Mutating a minibinder against a clostridial RidA family protein

The target is a RidA family protein from Clostridia.

Target sequence: MEIKRNGANGRRAQSVSYNGILYTSGITTTDLDADITGQTQDVIHIIDNILARNGIDKTRVLTAAITLADMADYGAFNAVWDAWVVDGYEPARSVTGGQLAVPEYKIKISVTAAL

Starting binder sequence: MKSPIFKALVKALDEAEKKGDYKGGVYVIRTIYKKYSKSKSLSELERELFENLKLVLSADTNDYEEVVETARRVVEEVAAK

Predicted starting complex, target first:
């Protein structure tokens, strides 16, 4: 089984695949000015793009690890998440609070998916 | 090809590297991305450029020099096509 790395830069890869599983890095927003709703929409859109580049879609997501900078955003995050997730194809999800690398980041998501 | 988008990105990268102002360089790159990435008039190469820059700018890092280095690599690889 070959390990394939996409977007490796000497410190980290944007994604890695092995044995039929895709692993993404932590994904944040490209728009630092957006609120939690906008940042979540941006992040899940990027996830959709990564999945599509690998020939799959969000129904193949296995796990999702979410970090929220502020747990008060839990409800607003869920509103966007619930609109995105396909009923019956929910990933194994974990949501934690924590300080992110850049003060403007309100959310980080990493996923694994079945190729 | 003489893409104003590629020129603007190369200029931002050159300035960031010359001055060692990587945070400022990333800010300019984000601004270019936000302004042009959804344009309907993008060439095939410009579209590919922005798809790859999206992944660079969405990385979970506060190391702005790393971001500039990764962005440079993306710009050069796409421009070589």
């Amino acid at each position: 089984m070959e390990i394939k790395r996409n977007g490796a830069n000497g410190r980290r890869a944007q994604s890695v695949s092995y044995n039929g599983i895709l692993y993404t890095s932590g994904i944040t927003t490209t728009d630092l000015d957006a609120d939690i709703t906008g940042q979540t929409q941006d992040v899940i859109h990027i996830i959709d793009n990564i999945l599509a580049r690998n020939g799959i879609d969000k129904t193949r997501v296995l796990t999702a690890a979410i970090t929220l900078a502020d747990m008060a955003d839990y409800g607003a995050f869920n509103a966007v998440w619930d609109a995105w997730v396909v009923d019956g194809y929910e990933p194994a999800r974990s949501v934690t609070g924590g300080q992110l690398a850049v003060p403007e980041y309100k959310i980080k998501i990493s996923v694994t998916a079945a190729l | 090809m003489k893409s104003p988008i590629f020129k603007a990105l190369v200029k931002a990268l050159d300035e960031a590297e010359k001055k060692g102002d990587y945070k400022g360089g990333v800010y300019v790159i984000r601004t270019i991305y936000k302004k042009y990435s959804k344009s309907k008039s993008l060439s095939e190469l410009e579209r590919e450029l922005f798809e790859n820059l999206k992944l660079v700018l969405s990385a979970d890092t506060n190391d702005y020099e790393e971001v500039v280095e990764t962005a440079r690599r993306v710009v050069e690889e796409v421009a070589a096509k």

All structures and binding effects here are model predictions, and experiments might show something different.

The first design makes Y33->F + E66->P. Binder Y33, in helix 2, rests against target T30, while E66, in helix 4, hydrogen-bonds to target N9 and forms salt bridges with R11 and R12. Predicted binding is about the same, so the start remains the running best. F33 still meets target T30, but P66 only grazes N9. Gains elsewhere, including binder L55 against target R53, may offset the lost polar contacts.

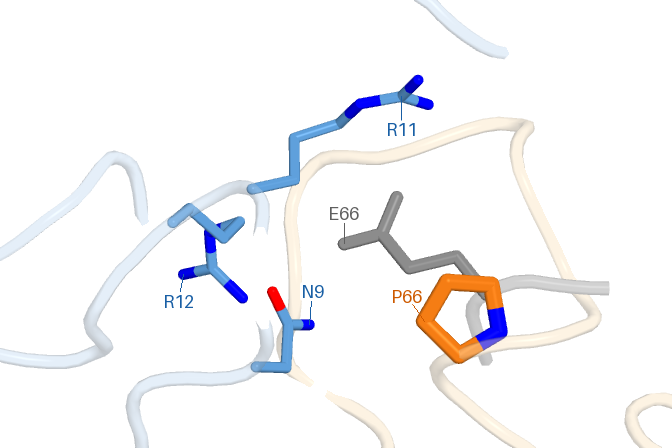
E66->P beside target N9, R11 and R12, with the old side chain gray, the new one orange and target residues blue. Each close-up shows one of several predicted models, with close polar atoms joined by dashes; the discussion ignores those that don't recur across predictions.

Y64->P replaces a helix 4 residue that just brushes target V102. The prediction comes out level, and the mutation is dropped. Proline makes no lasting target contact, which suggests that the tyrosine ring contributes little.

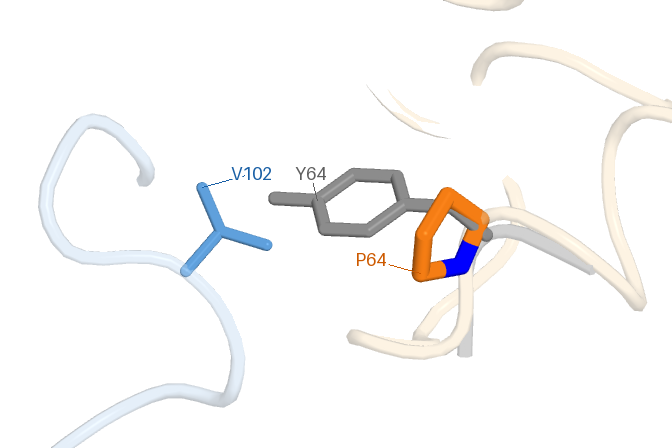
Y64->P near target V102.

In helix 3, L55->E puts a charge where leucine lies against target Q14 and I50. The model finds binding about as likely as before, and leucine stays. Glutamate keeps target Q14 and exchanges the I50 contact for a salt bridge with R53, apparently an even trade.

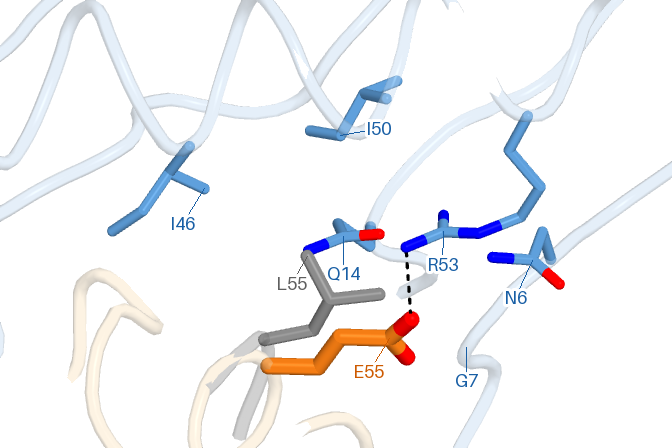
L55->E with target residues including Q14, I50 and R53.

T61->V alters the loop between helices 3 and 4, where threonine leans on target R12. This is predicted to weaken binding and is not kept. Valine still touches target R12, but the backbone of binder A59 loses its hydrogen bond to target T28. Since the side chains are similar in shape, threonine's hydroxyl may help position the loop.

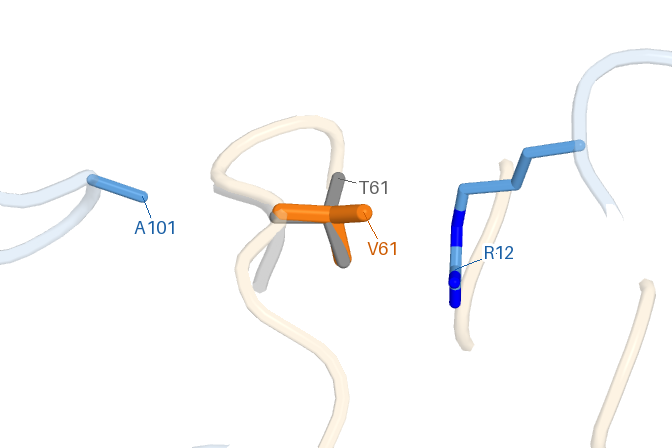
T61->V beside target R12 and A101.

Next comes N52->D + T70->D. Binder N52, in helix 3, hardly reaches target R53, and T70, in helix 4, hydrogen-bonds to target N9. The pair comes out ahead in the prediction and becomes the running best, so later designs carry both mutations. D52 forms a salt bridge with target R53, while D70 keeps the bond to target N9, nestles against it and pairs with R12. Matching arginines with negative charges probably helps, though neither mutation can be credited alone.

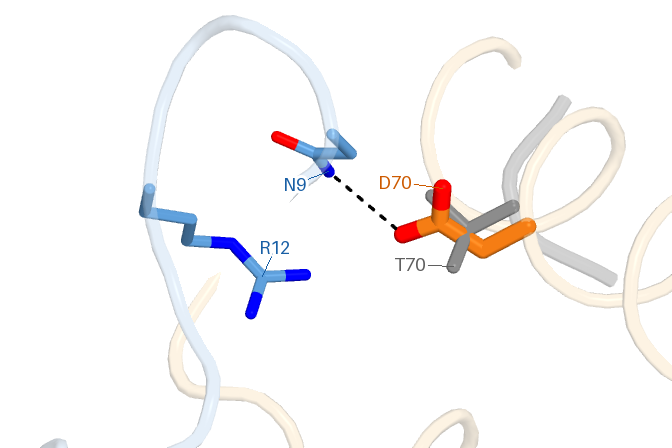
T70->D with target N9 and R12.

D63->S changes a loop aspartate that forms a salt bridge with target R11. By the model, this design is far less likely to bind, and it is discarded. The binder cannot be placed reliably, leaving serine's contacts unknown. Losing the charge facing target R11 is a plausible cause.

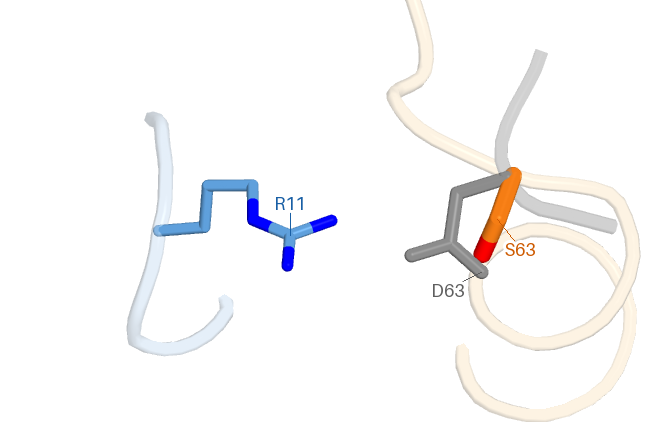
D63->S near target R11, with the variant overlaid on the earlier design's pose.

L55->A + S58->R changes helix 3. Binder L55 contacts target Q14 and I50, while S58 touches target I46 and hydrogen-bonds through its backbone to T28. The design falls far behind in the prediction and is set aside. R58 keeps those contacts and adds target I27, but A55 only skims Q14. Binder D52 also loses target R53, and binder L57 loses T30. Reduced leucine packing, the bulk of arginine, or both may unsettle the helix.

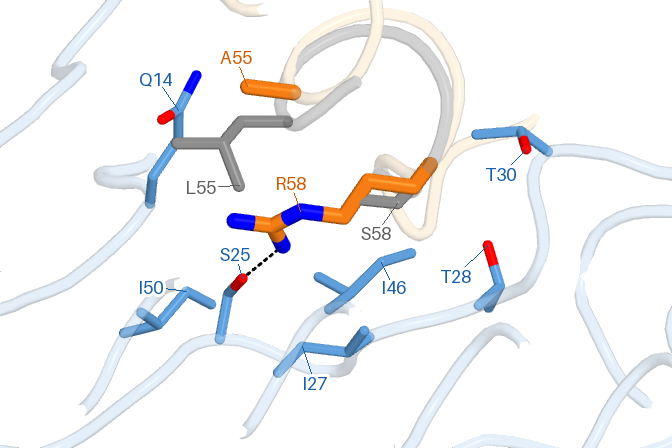
L55->A + S58->R among target residues including Q14, I27, T28, I46 and I50.

K40->P affects a loop residue with no stable target contact. Predicted binding hardly moves, and the running best stands. Proline makes no regular contact either, which probably explains the indifference.

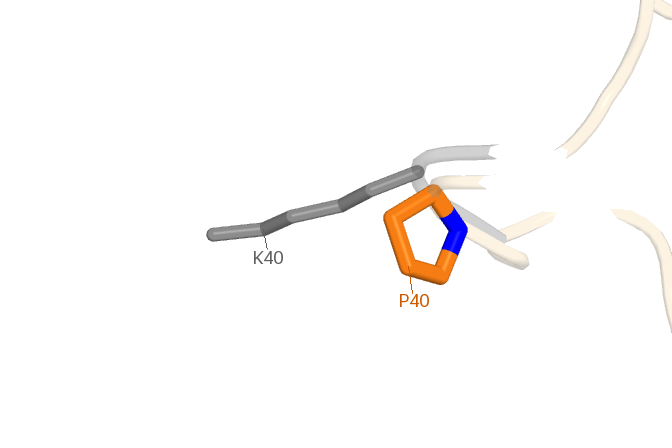
K40->P, with no target residue close enough to draw.

V56->L enlarges a helix 3 residue that lightly touches target Q14. The model predicts weaker binding, so valine stays. Leucine has the same faint contact, and the interface offers no clear explanation.

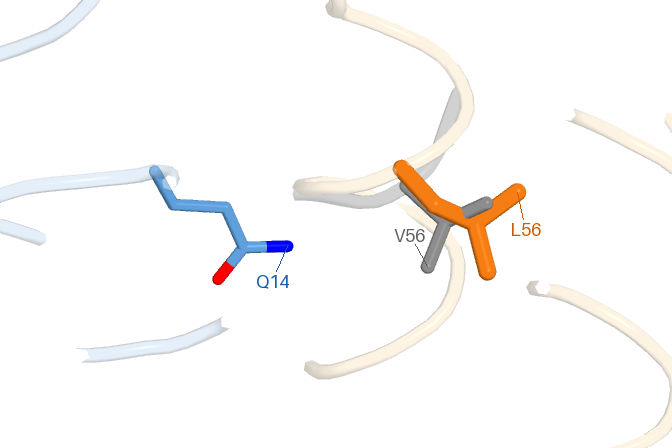
V56->L beside target Q14.

K54->Y + S58->L replaces helix 3 residues that both lie against target I46, with S58 also bonded by its backbone to target T28. Binding is predicted to weaken greatly, and neither mutation is kept. No dependable binding arrangement emerges. Crowding near target I46 is possible, as with the earlier arginine at position 58, but neither design isolates that position.

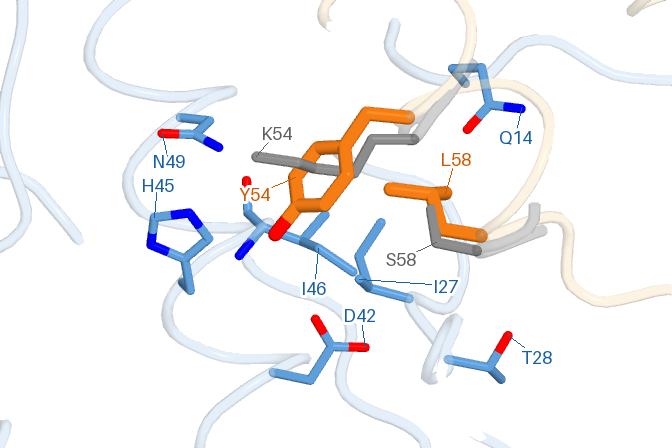
K54->Y + S58->L near target residues including T28, H45, I46 and N49.

In K34->L + Y64->V, the helix 2 lysine starts with a salt bridge to target D31, and the helix 4 tyrosine grazes target V102. The prediction is roughly a tie, leaving the running best in place. L34 touches target D31 without the charge pairing, and V64 has no steady partner. That salt bridge seems dispensable here.

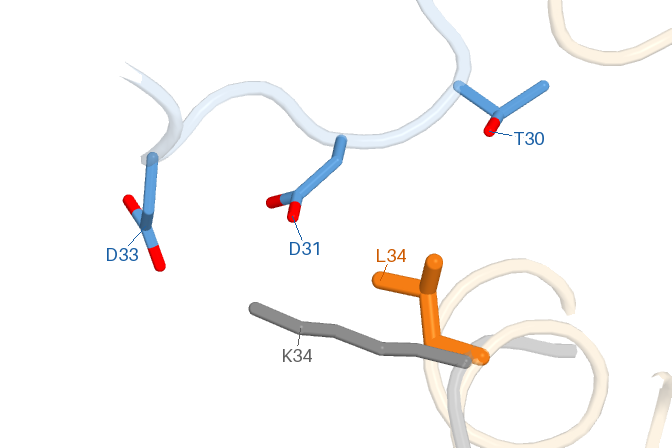
K34->L with target T30, D31 and D33.

D63->E lengthens the loop residue paired with target R11. By the model, binding is essentially unchanged, and aspartate is retained. Glutamate scarcely meets target R11, while binder D60 gains a hydrogen bond to the backbone of target A101. Set against serine, this suggests that a nearby negative charge may suffice, although the new bond could also compensate.

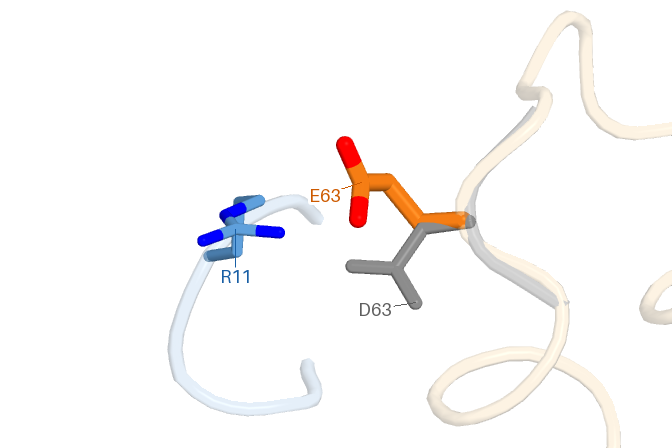
D63->E beside target R11.

In the same loop, D60->T replaces an aspartate that sits against target T28 and forms a salt bridge with K108. It comes out behind in the prediction and is dropped. Threonine touches both residues but cannot make the salt bridge. Binder S58 and A59 lose backbone hydrogen bonds to target T28, though binder T61 gains one to Y105. The charge pair may hold this stretch in position.

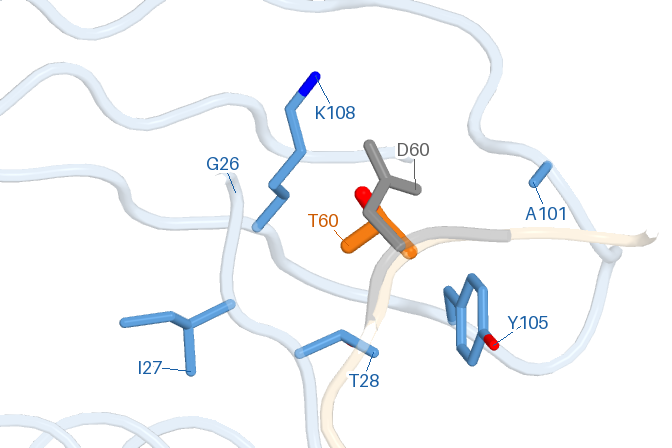
D60->T among target residues including T28, Y105 and K108.

L57->N swaps a helix 3 leucine resting on target T30 for a polar residue. Binding becomes much less likely in the model, so leucine remains. Asparagine still reaches target T30, but binder Y33 and K34 lose their packing against target T30 and D31, and new salt bridges elsewhere do not compensate. Leucine may support helix 2 through hydrophobic packing that asparagine cannot supply.

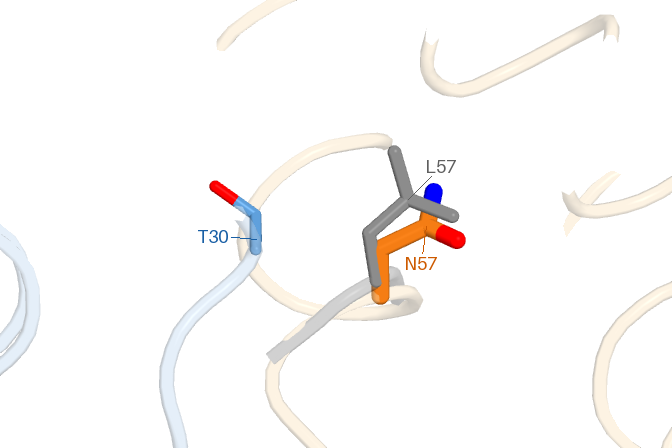
L57->N next to target T30.

K54->M removes the charge from a helix 3 side chain lying on target I46. The mutation is predicted to strengthen binding and is carried forward in the new running best. Methionine covers target I46 and N49, while target R53 gains packing from binder L55 and a hydrogen bond from the backbone of binder E51. A flexible, nonpolar chain probably suits the isoleucine surface better than lysine does.

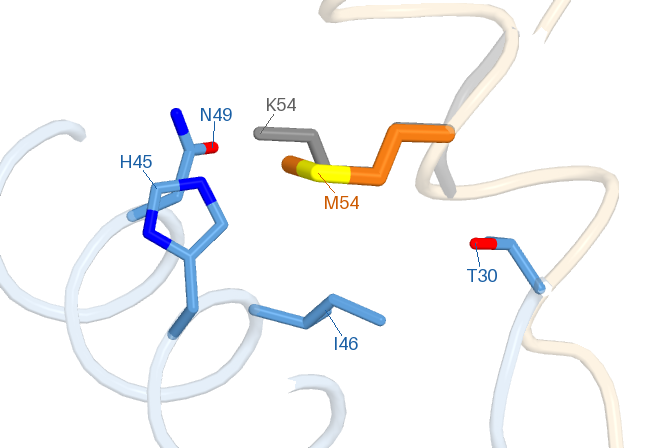
K54->M with target T30, H45, I46 and N49.

S39->D adds a charge at a loop position without a persistent target contact. It makes no appreciable difference to predicted binding and is left out. Aspartate also finds no partner, presumably because it is too distant.

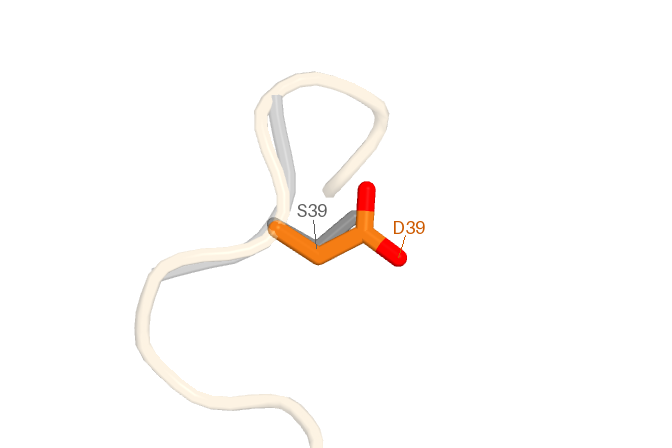
S39->D, with no target residue within drawing range.

K7->E reverses a charge in helix 1, where lysine has no regular contact with the target. The design draws level in the prediction, and the running best holds. Glutamate likewise stays clear of the target, so the sign of this charge seems unimportant.

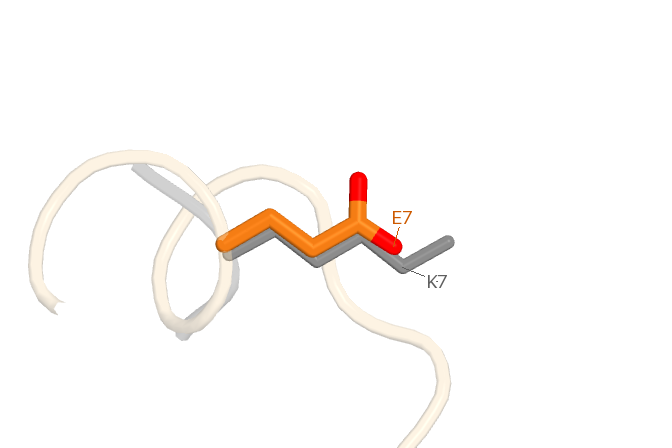
K7->E, with no target residue near enough to show.

The best design overall carries N52->D + K54->M + T70->D. By the model, it is far more likely to bind than the start, and its interface is predicted with confidence.

Final binder sequence: MKSPIFKALVKALDEAEKKGDYKGGVYVIRTIYKKYSKSKSLSELERELFEDLMLVLSADTNDYEEVVEDARRVVEEVAAK

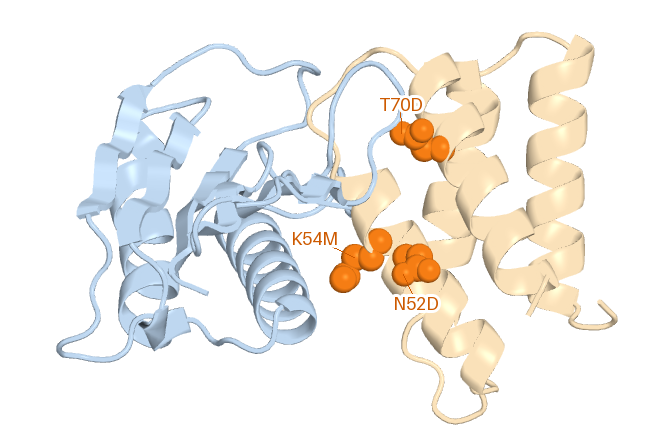
The whole final complex, with the target pale blue, the binder pale orange and the side chains changed from the start as orange spheres.

The predictions favor a binder that engages this target mainly through helix 3 and the following loop. Nonpolar side chains suit binder position 54, with methionine against target I46 and N49, and position 57, with leucine against target T30. Position 55 accepts leucine or glutamate. The backbones of binder S58 and A59 bond to target T28, and a small residue at 58 looks safest, although larger ones appear only in paired mutations.

Around this center, the predictions favor acidic side chains facing the target's basic ones: binder D60 at K108, aspartate or glutamate at 63 near R11, and, taken together, binder D52 at R53 and D70 near N9 and R12. They argue against removing the charge at binder positions 60 or 63, and against asparagine at 57, leucine at 56 or valine at 61. The mutations tried at positions 7, 39, 40 and 64 offer no predicted gain.